# Redesigning a Minibinder for Dephospho-CoA Kinase, Edit by Edit

The target is dephospho-CoA kinase from a member of the Verrucomicrobiota.

Target sequence: MSRTAGVRCGGVAFLHSQQVQFHGAHSGESRLGQRPVMSTVYGLTGGVGMGKSTVARLLAKAGLPVLDTDDLAREVVQPGEPALEAISEEFGMEFIGSDGGLDRERMAGRVFDDEAARDKLEAIIHPRVREQWLEAISGWRASGRDGVVVIPLLFEVVAESSFDRVLCVACTADTQRQRLRARSWSDAQIDGRIAAQMPIEEKMERADCVIWNEGAQEVLREQLTRIGVLGTSLP

Starting binder sequence: MSLKIKNKIIKPKDDEITKEIIKLVNEYLKKKGSKEKIEIKDIQAAFIPADKKTGEIHYILVKLKSGKTIQIA

Predicted starting complex, target first:
Amino acid sequence: MSRTAGVRCGGVAFLHSQQVQFHGAHSGESRLGQRPVMSTVYGLTGGVGMGKSTVARLLAKAGLPVLDTDDLAREVVQPGEPALEAISEEFGMEFIGSDGGLDRERMAGRVFDDEAARDKLEAIIHPRVREQWLEAISGWRASGRDGVVVIPLLFEVVAESSFDRVLCVACTADTQRQRLRARSWSDAQIDGRIAAQMPIEEKMERADCVIWNEGAQEVLREQLTRIGVLGTSLP
Amino acid sequence: MSLKIKNKIIKPKDDEITKEIIKLVNEYLKKKGSKEKIEIKDIQAAFIPADKKTGEIHYILVKLKSGKTIQIA
């Protein structure tokens, strides 16, 4: 239950919108680390369809580095990555595609109804993804830079101790369903994806701050400003 | 105000918390020059964000059944 291989969740749509933001946010912040105080590292989670990607995009546009663990999960199985050797050893060479990377469709089929196979795959991928975002955090702290790691299953994988503050994006259940239906998800897909995660109420209770994603995007910006994630503009 | 309602989605019901939220919404609207008056039947949900570490309340968000969200500073 702690993770999916990224194939079964609707997070793919969120990943596409966030990939552009990763590169722009990361490259410039170390040169501006003039602050006397330590960096603040944020973990960002929330329910499926509740707007994590919208919040992440706002933060990236404001100049914060944003790193999405769904993107990292794709990166660690690219051609030449060490995880592929472990995957081929555990599952066989048939799961390595002609390009030398993971055959994601074949792997999705292999783990679809096999919890043990899903656990074995997660055990290969999760530590490598964690290593990458821990390294990013270390780099941000060394340069005095704030940063955000987006982890949809942050509490499920017990990652909260790695962050100074954990933020949870939430909305009402009605709004969540409306948004997911607007993306042409069936009620069965919606129900299944929600059931695969910790209930949103529990995520909200455990987070340090909740970002309530109802209404206009300006309402989100105001919340982020007031809790101190978005600073005032530099003079 | 009860600590148990902070950082939780509040569904309106006949209780003191909902009555206080309605009062604050209508005071805010009046100050903004609105002639709108919000009653319990108009509210879909409310949310009172607070910093978990300090308990400080930042503002109140009220989602109306019309789809509008009112932010009270």

Every structure described here, and every gain, loss or lack of change, is a computed estimate and not a laboratory measurement.

## K8I and K63Y

The first candidate changed the starting design at two positions, K8I and K63Y, and the pair was predicted to impair binding severely. Binder K63, on the second strand, had hydrogen-bonded to target T175, packed against W212 and E214, and formed a salt bridge with E214. K8, in a loop, only grazed M204. With both edits, the model gave no reliable placement. Tyrosine carries no positive charge to offer E214, which may be part of the reason. The starting design stayed the best design so far.

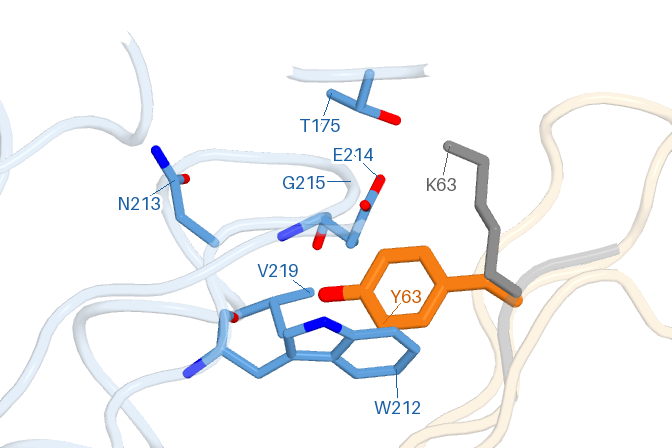
K63Y, with the old side chain in gray, the new one in orange and target residues T175, W212 and E214 in blue, laid onto the earlier pose. In every panel, a dashed line is a polar contact in that particular model; the description keeps to bonds found in a majority of the models.

## A45I and K53H

This candidate combined A45I with K53H, and its modelled interaction was much weaker. A45, on the first strand, had rested against target W212, while the side chain of K53, in a loop, had hydrogen-bonded to the backbone of D164. Neither contact could be placed with confidence afterward. Histidine is shorter than lysine and mostly uncharged at neutral pH, so it may have been a poor stand-in beside acidic D164. Both edits were dropped.

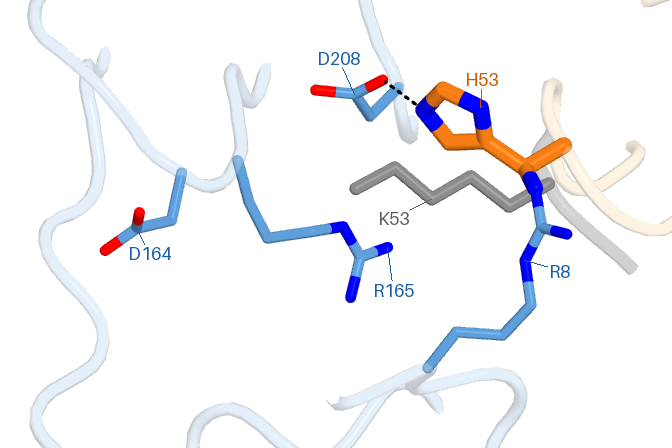
K53H, shown with target residues D164, R165 and D208.

## K63Y and T69H

Here K63Y returned, this time alongside T69H, and the candidate was predicted to impair binding. T69 sits on the third strand, where it made only light contact with target E214 and G215. K63 was the main contact at risk, since its salt bridge with E214 needs a positive charge that tyrosine lacks. No dependable pose emerged, so the two effects can't be separated. The best design so far was unchanged.

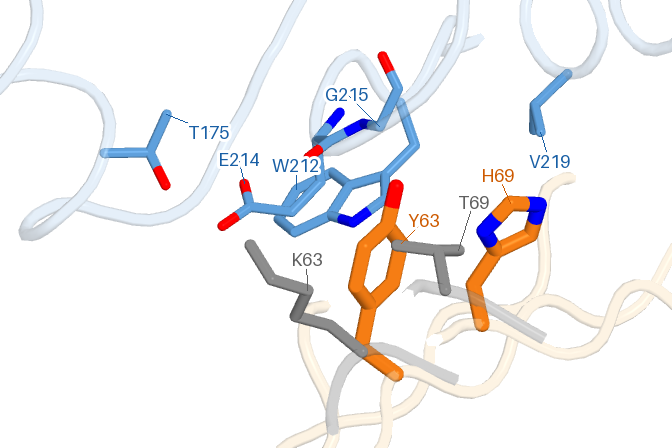
K63Y and T69H, shown with target residues T175, W212, E214 and G215.

## N7S and H58Y

N7S and H58Y together weakened the modelled interaction. In the best design so far, loop residue N7 packed on target V210. H58, on the second strand, packed on R226 and I227, and its backbone hydrogen-bonded to R226. Serine is smaller than asparagine and may have covered less of V210, but without a trustworthy pose neither edit could be singled out. Neither was kept.

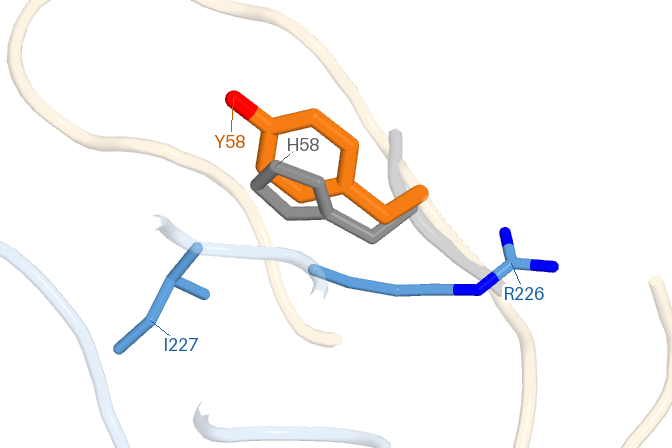
H58Y, shown with target residues R226 and I227 and laid onto the earlier pose.

## K63Y and T69N

Pairing K63Y with T69N was predicted to impair binding by a wide margin. Binder K63 again gave up its place beside target T175, W212 and E214, while asparagine replaced a threonine that had touched E214 and G215 only lightly. As before, losing lysine's charge next to E214 is a plausible cause, though the model offered no firm pose to confirm it. The starting design still led.

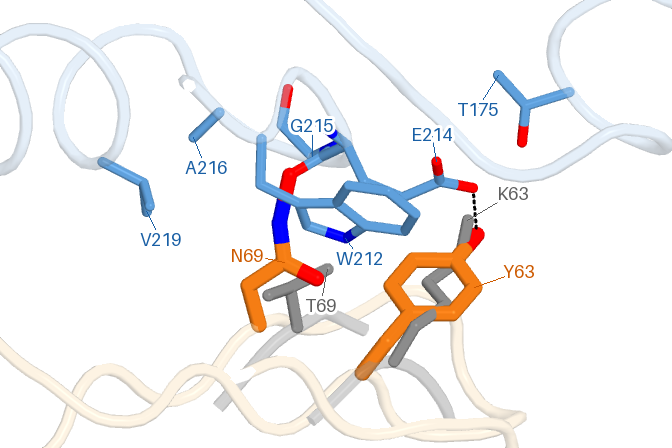
K63Y and T69N, shown with target residues T175, W212, E214 and G215.

## K8Y and K63R

K8Y and K63R made a candidate with a weaker modelled interaction. Arginine keeps the positive charge that K63 had used against target E214, so loss of charge can't be the explanation here. Arginine is bulkier, however, and may have fitted less well beside T175 and W212. The change at K8, which had only brushed M204, could also have contributed. With no convincing pose, the question stayed open, and neither edit was carried forward.

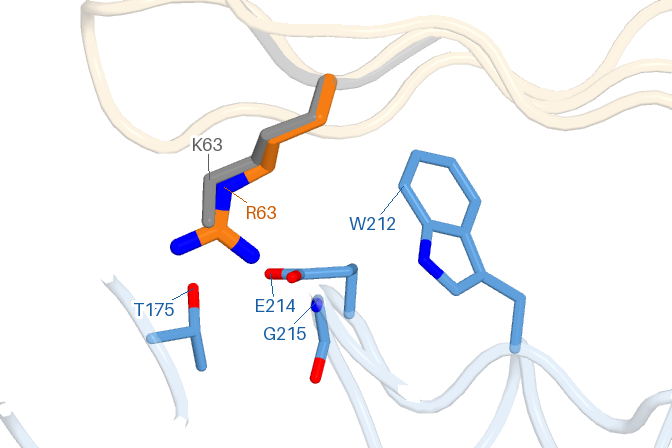
K63R, shown with target residues T175, W212 and E214 and laid onto the earlier pose.

## N7T and I9V

Two loop edits, N7T and I9V, were predicted to impair binding badly. N7 had packed on target V210, and I9 on T172 and M204. Valine is as greasy as isoleucine but slightly smaller, so it may have filled the space by T172 and M204 less completely. The new contacts couldn't be resolved, and the best design so far kept both original residues.

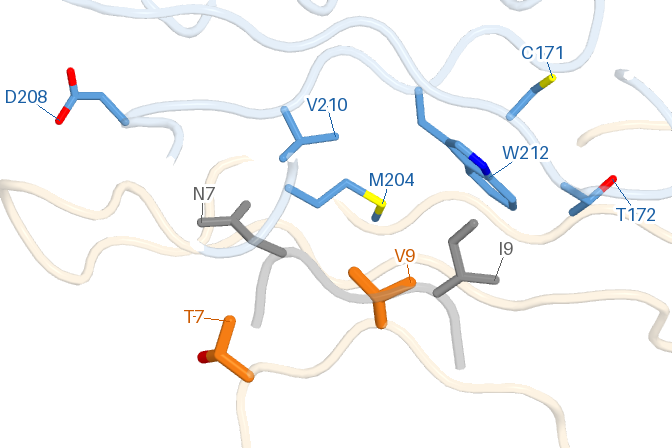
N7T and I9V, shown with target residues T172, M204 and V210 and laid onto the earlier pose.

## K8V and F47H

K8V plus F47H left the modelled interaction far weaker. F47, on the first strand, had packed against target M204, V210 and W212, a largely nonpolar group. Histidine is more polar than phenylalanine, which probably suited those neighbors less well. K8 had little contact to lose. The model found no solid pose for the pair, and both edits were discarded.

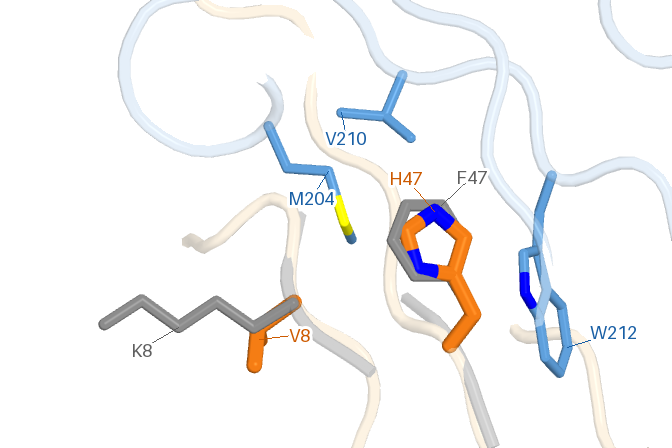
F47H and K8V, shown with target residues M204, V210 and W212 and laid onto the earlier pose.

## D51H and T69Y

With D51H and T69Y, the candidate was predicted to bind much less well. D51, in a loop, had formed a salt bridge with target R165. Histidine brings no negative charge, so that attraction was likely lost. Tyrosine put far more bulk at position 69, near E214 and G215, but its effect couldn't be judged separately or from a reliable pose. The best design so far stood.

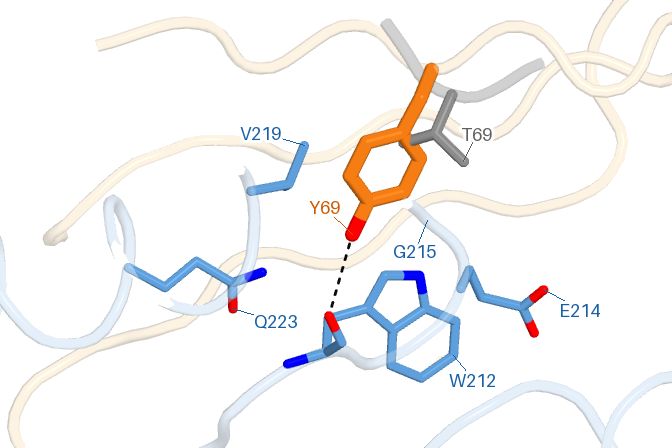
T69Y, shown with target residues W212, E214, G215 and V219.

## D51G and A73E

D51G and A73E also weakened the modelled interaction. Glycine has no side chain with which to replace D51's salt bridge to target R165, and that may have cost the design. A73, on the third strand, had only skimmed R226. A glutamate there could in principle attract the arginine, yet no confident contact appeared. Neither edit was retained.

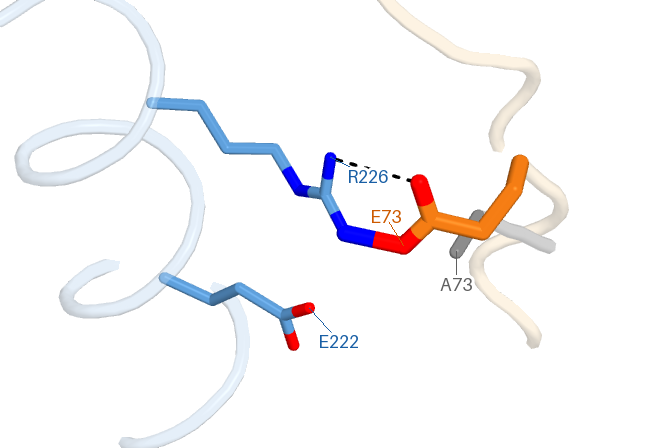
A73E, shown with target residues E222 and R226.

## A45I, F47L, A50K and K63I

This candidate carried four edits, A45I, F47L, A50K and K63I, and was predicted to impair binding. A45 and F47 had both packed on target W212, with F47 also reaching M204 and V210, while A50 lay lightly against D208. The clearest chemical loss was at K63, where uncharged isoleucine can't form a salt bridge with E214. Blame can't be assigned more finely, because the pose was uncertain. The starting residues were all kept.

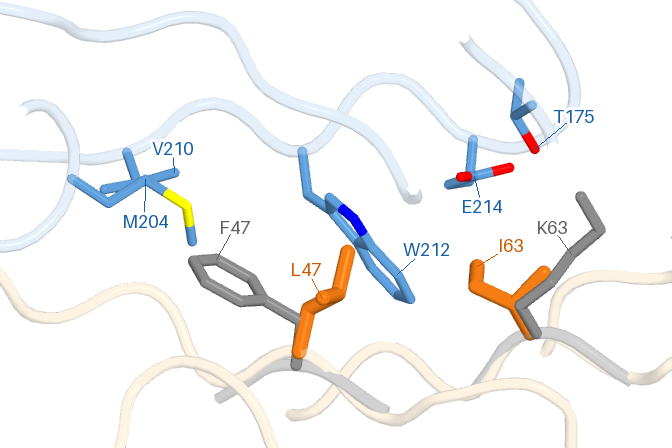
F47L and K63I, shown with target residues M204, V210, W212 and E214 and laid onto the earlier pose.

## N7L, L64F, T69S and Q71F

N7L, L64F, T69S and Q71F together made the modelled interaction much weaker. N7 had packed on target V210 and Q71, on the third strand, on E222. T69 was a marginal contact, and L64 had no steady one. Phenylalanine can't hydrogen-bond through its side chain, so it may have been a poor partner for charged E222. Again there was no dependable pose, and all four edits were set aside.

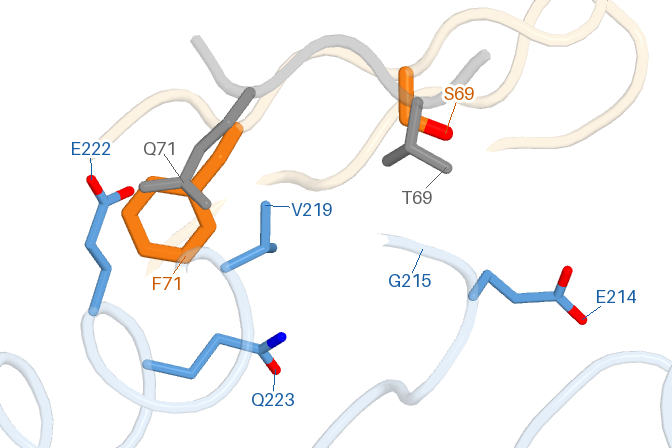
Q71F and T69S, shown with target residues E214, G215, V219 and E222.

## H58Y and T69V

H58Y and T69V came together in a candidate predicted to improve binding by a large margin. Y58 still packed on target R226 and I227, though without the backbone hydrogen bond to R226. V69 now packed on E214, G215 and V219, where threonine had made only glancing contact; its greasier side chain probably suits V219.

Other contacts shifted too. The side chain of K52 hydrogen-bonded to the backbones of M204 and A207, and E56 formed a salt bridge with R226. In exchange, N7's packing on V210, D51's salt bridge with R165 and K52's backbone pairing with D208 disappeared. The pair became the best design so far, with credit shared between the edits.

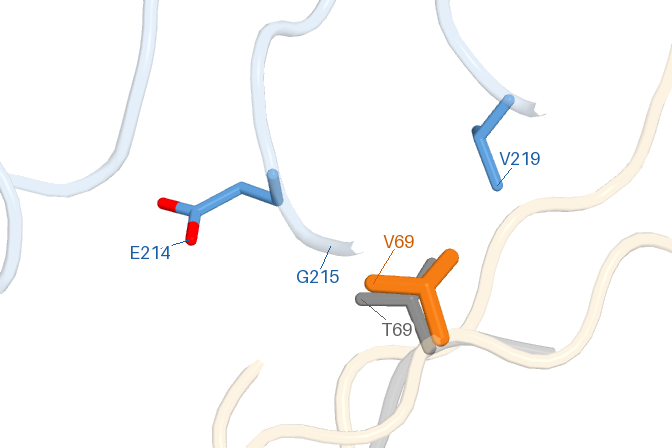
T69V, shown with target residues E214, G215 and V219.

## Q71T and I72V

Built on that new best design, Q71T and I72V were predicted to impair binding severely. The contacts only hint at why. T71 kept the hydrogen bond that Q71 had made to target E222, and residue 72 had no steady contact before or after. Y58 even gained a backbone hydrogen bond to R226. On the other side, E56 lost its salt bridge with R226 and L61 its packing on V219. These losses look too modest to account for so large a drop. Both edits were rejected.

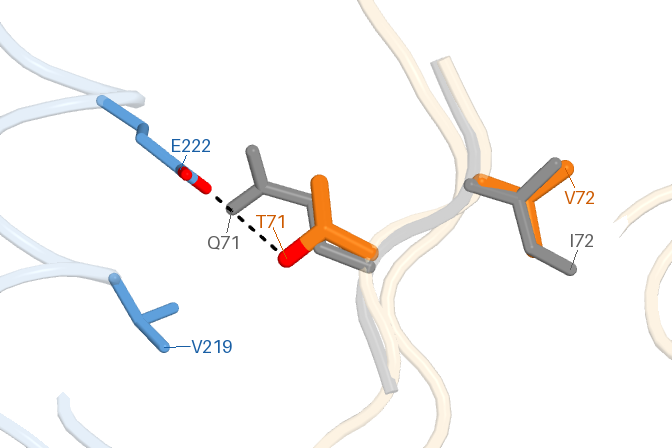
Q71T and I72V, shown with target residues V219 and E222.

## Q71T and A73K

Q71T came back with A73K, and the modelled interaction again got weaker. This time T71 made only faint contact with target V219 and E222, and the hydrogen bond to E222 was gone. Threonine is shorter than glutamine, which may explain the poorer reach. K73, like A73 before it, had no steady target contact. The design with Y58 and V69 remained the best.

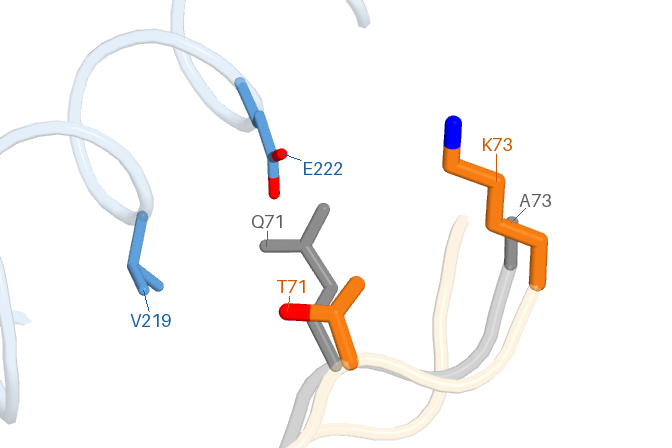
Q71T and A73K, shown with target residues V219 and E222.

## Q44N and A73K

Q44N joined A73K in a candidate predicted to improve binding. The contacts don't show why: N44, on the first strand, touched target T172 and D174 as lightly as Q44 had, and K73 still held no steady contact. Both edits were carried forward, with no way to divide the credit.

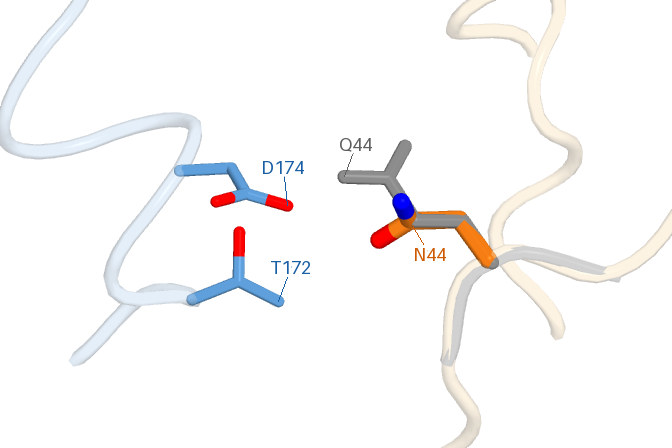
Q44N, shown with target residues T172 and D174.

## F47L, P49A, Y58V and I72V

The last candidate added F47L, P49A, Y58V and I72V, and its modelled interaction was stronger. L47 kept the packing on target V210 and W212, as a nonpolar side chain plausibly would. A49 lightly touched V210, and V72 had no steady contact. V58 still packed on R226 and I227, now with a backbone hydrogen bond to R226.

Elsewhere, N7's packing on V210, D51's salt bridge with R165 and K52's backbone pairing with D208 returned, while K52's bonds to M204 and A207 and E56's salt bridge were lost. All four edits were kept, and none can be credited alone.

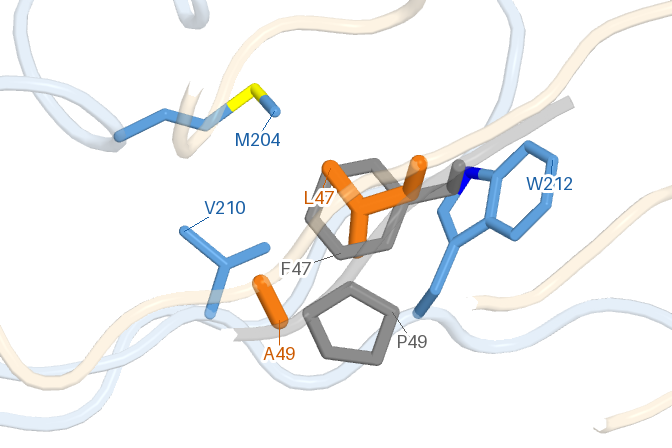
F47L and P49A, shown with target residues M204, V210 and W212.

## The final design

This last candidate was the best overall, with predicted binding far better than the starting design's. It carries Q44N, F47L, P49A, H58V, T69V, I72V and A73K.

Final binder sequence: MSLKIKNKIIKPKDDEITKEIIKLVNEYLKKKGSKEKIEIKDINAALIAADKKTGEIVYILVKLKSGKVIQVK

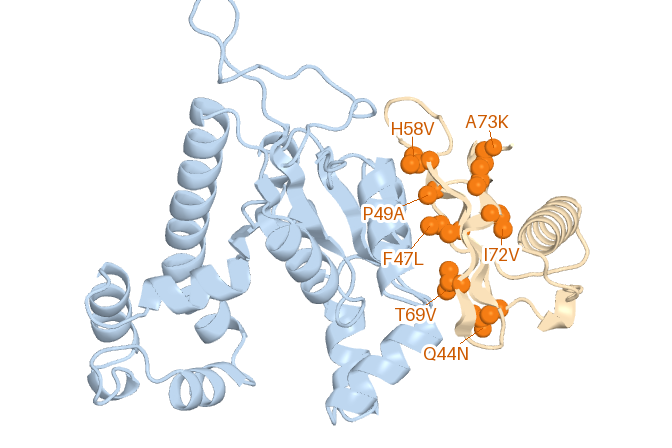
The whole final complex, with the target in pale blue, the binder in pale orange and the side chains that differ from the start as orange spheres.

## What this target wants from a binder

The predictions favor a nonpolar center with charged residues around it. Binder positions 45 and 47 face target W212, with 47 also on V210. A small alanine at 45 and a nonpolar side chain at 47 look suitable. Leucine at 47 appeared in both a weaker and a stronger candidate, so its own value is unsettled, while polar histidine appeared only in a weaker one. Isoleucine at 9 serves T172 and M204.

Position 63 favors lysine, which meets T175, W212 and E214. Tyrosine, arginine and isoleucine all appeared in weaker candidates, always with other edits, so charge alone may not be enough. Lysine at 53 suits the D164 and D208 side, and an acid at 51 can pair with R165, although that salt bridge was absent from one improved design.

At 69, valine was the only replacement found in a stronger candidate; histidine, asparagine, tyrosine and serine were not. Position 58 tolerates tyrosine or valine against R226 and I227, depending on the accompanying edits. Glutamine at 71 looks worth keeping near E222.

The things to avoid are giving up charge beside E214 or R165, and putting polar groups against V210 and W212. The benefits of the edits at 44, 49, 72 and 73 remain unexplained by their contacts or untested on their own.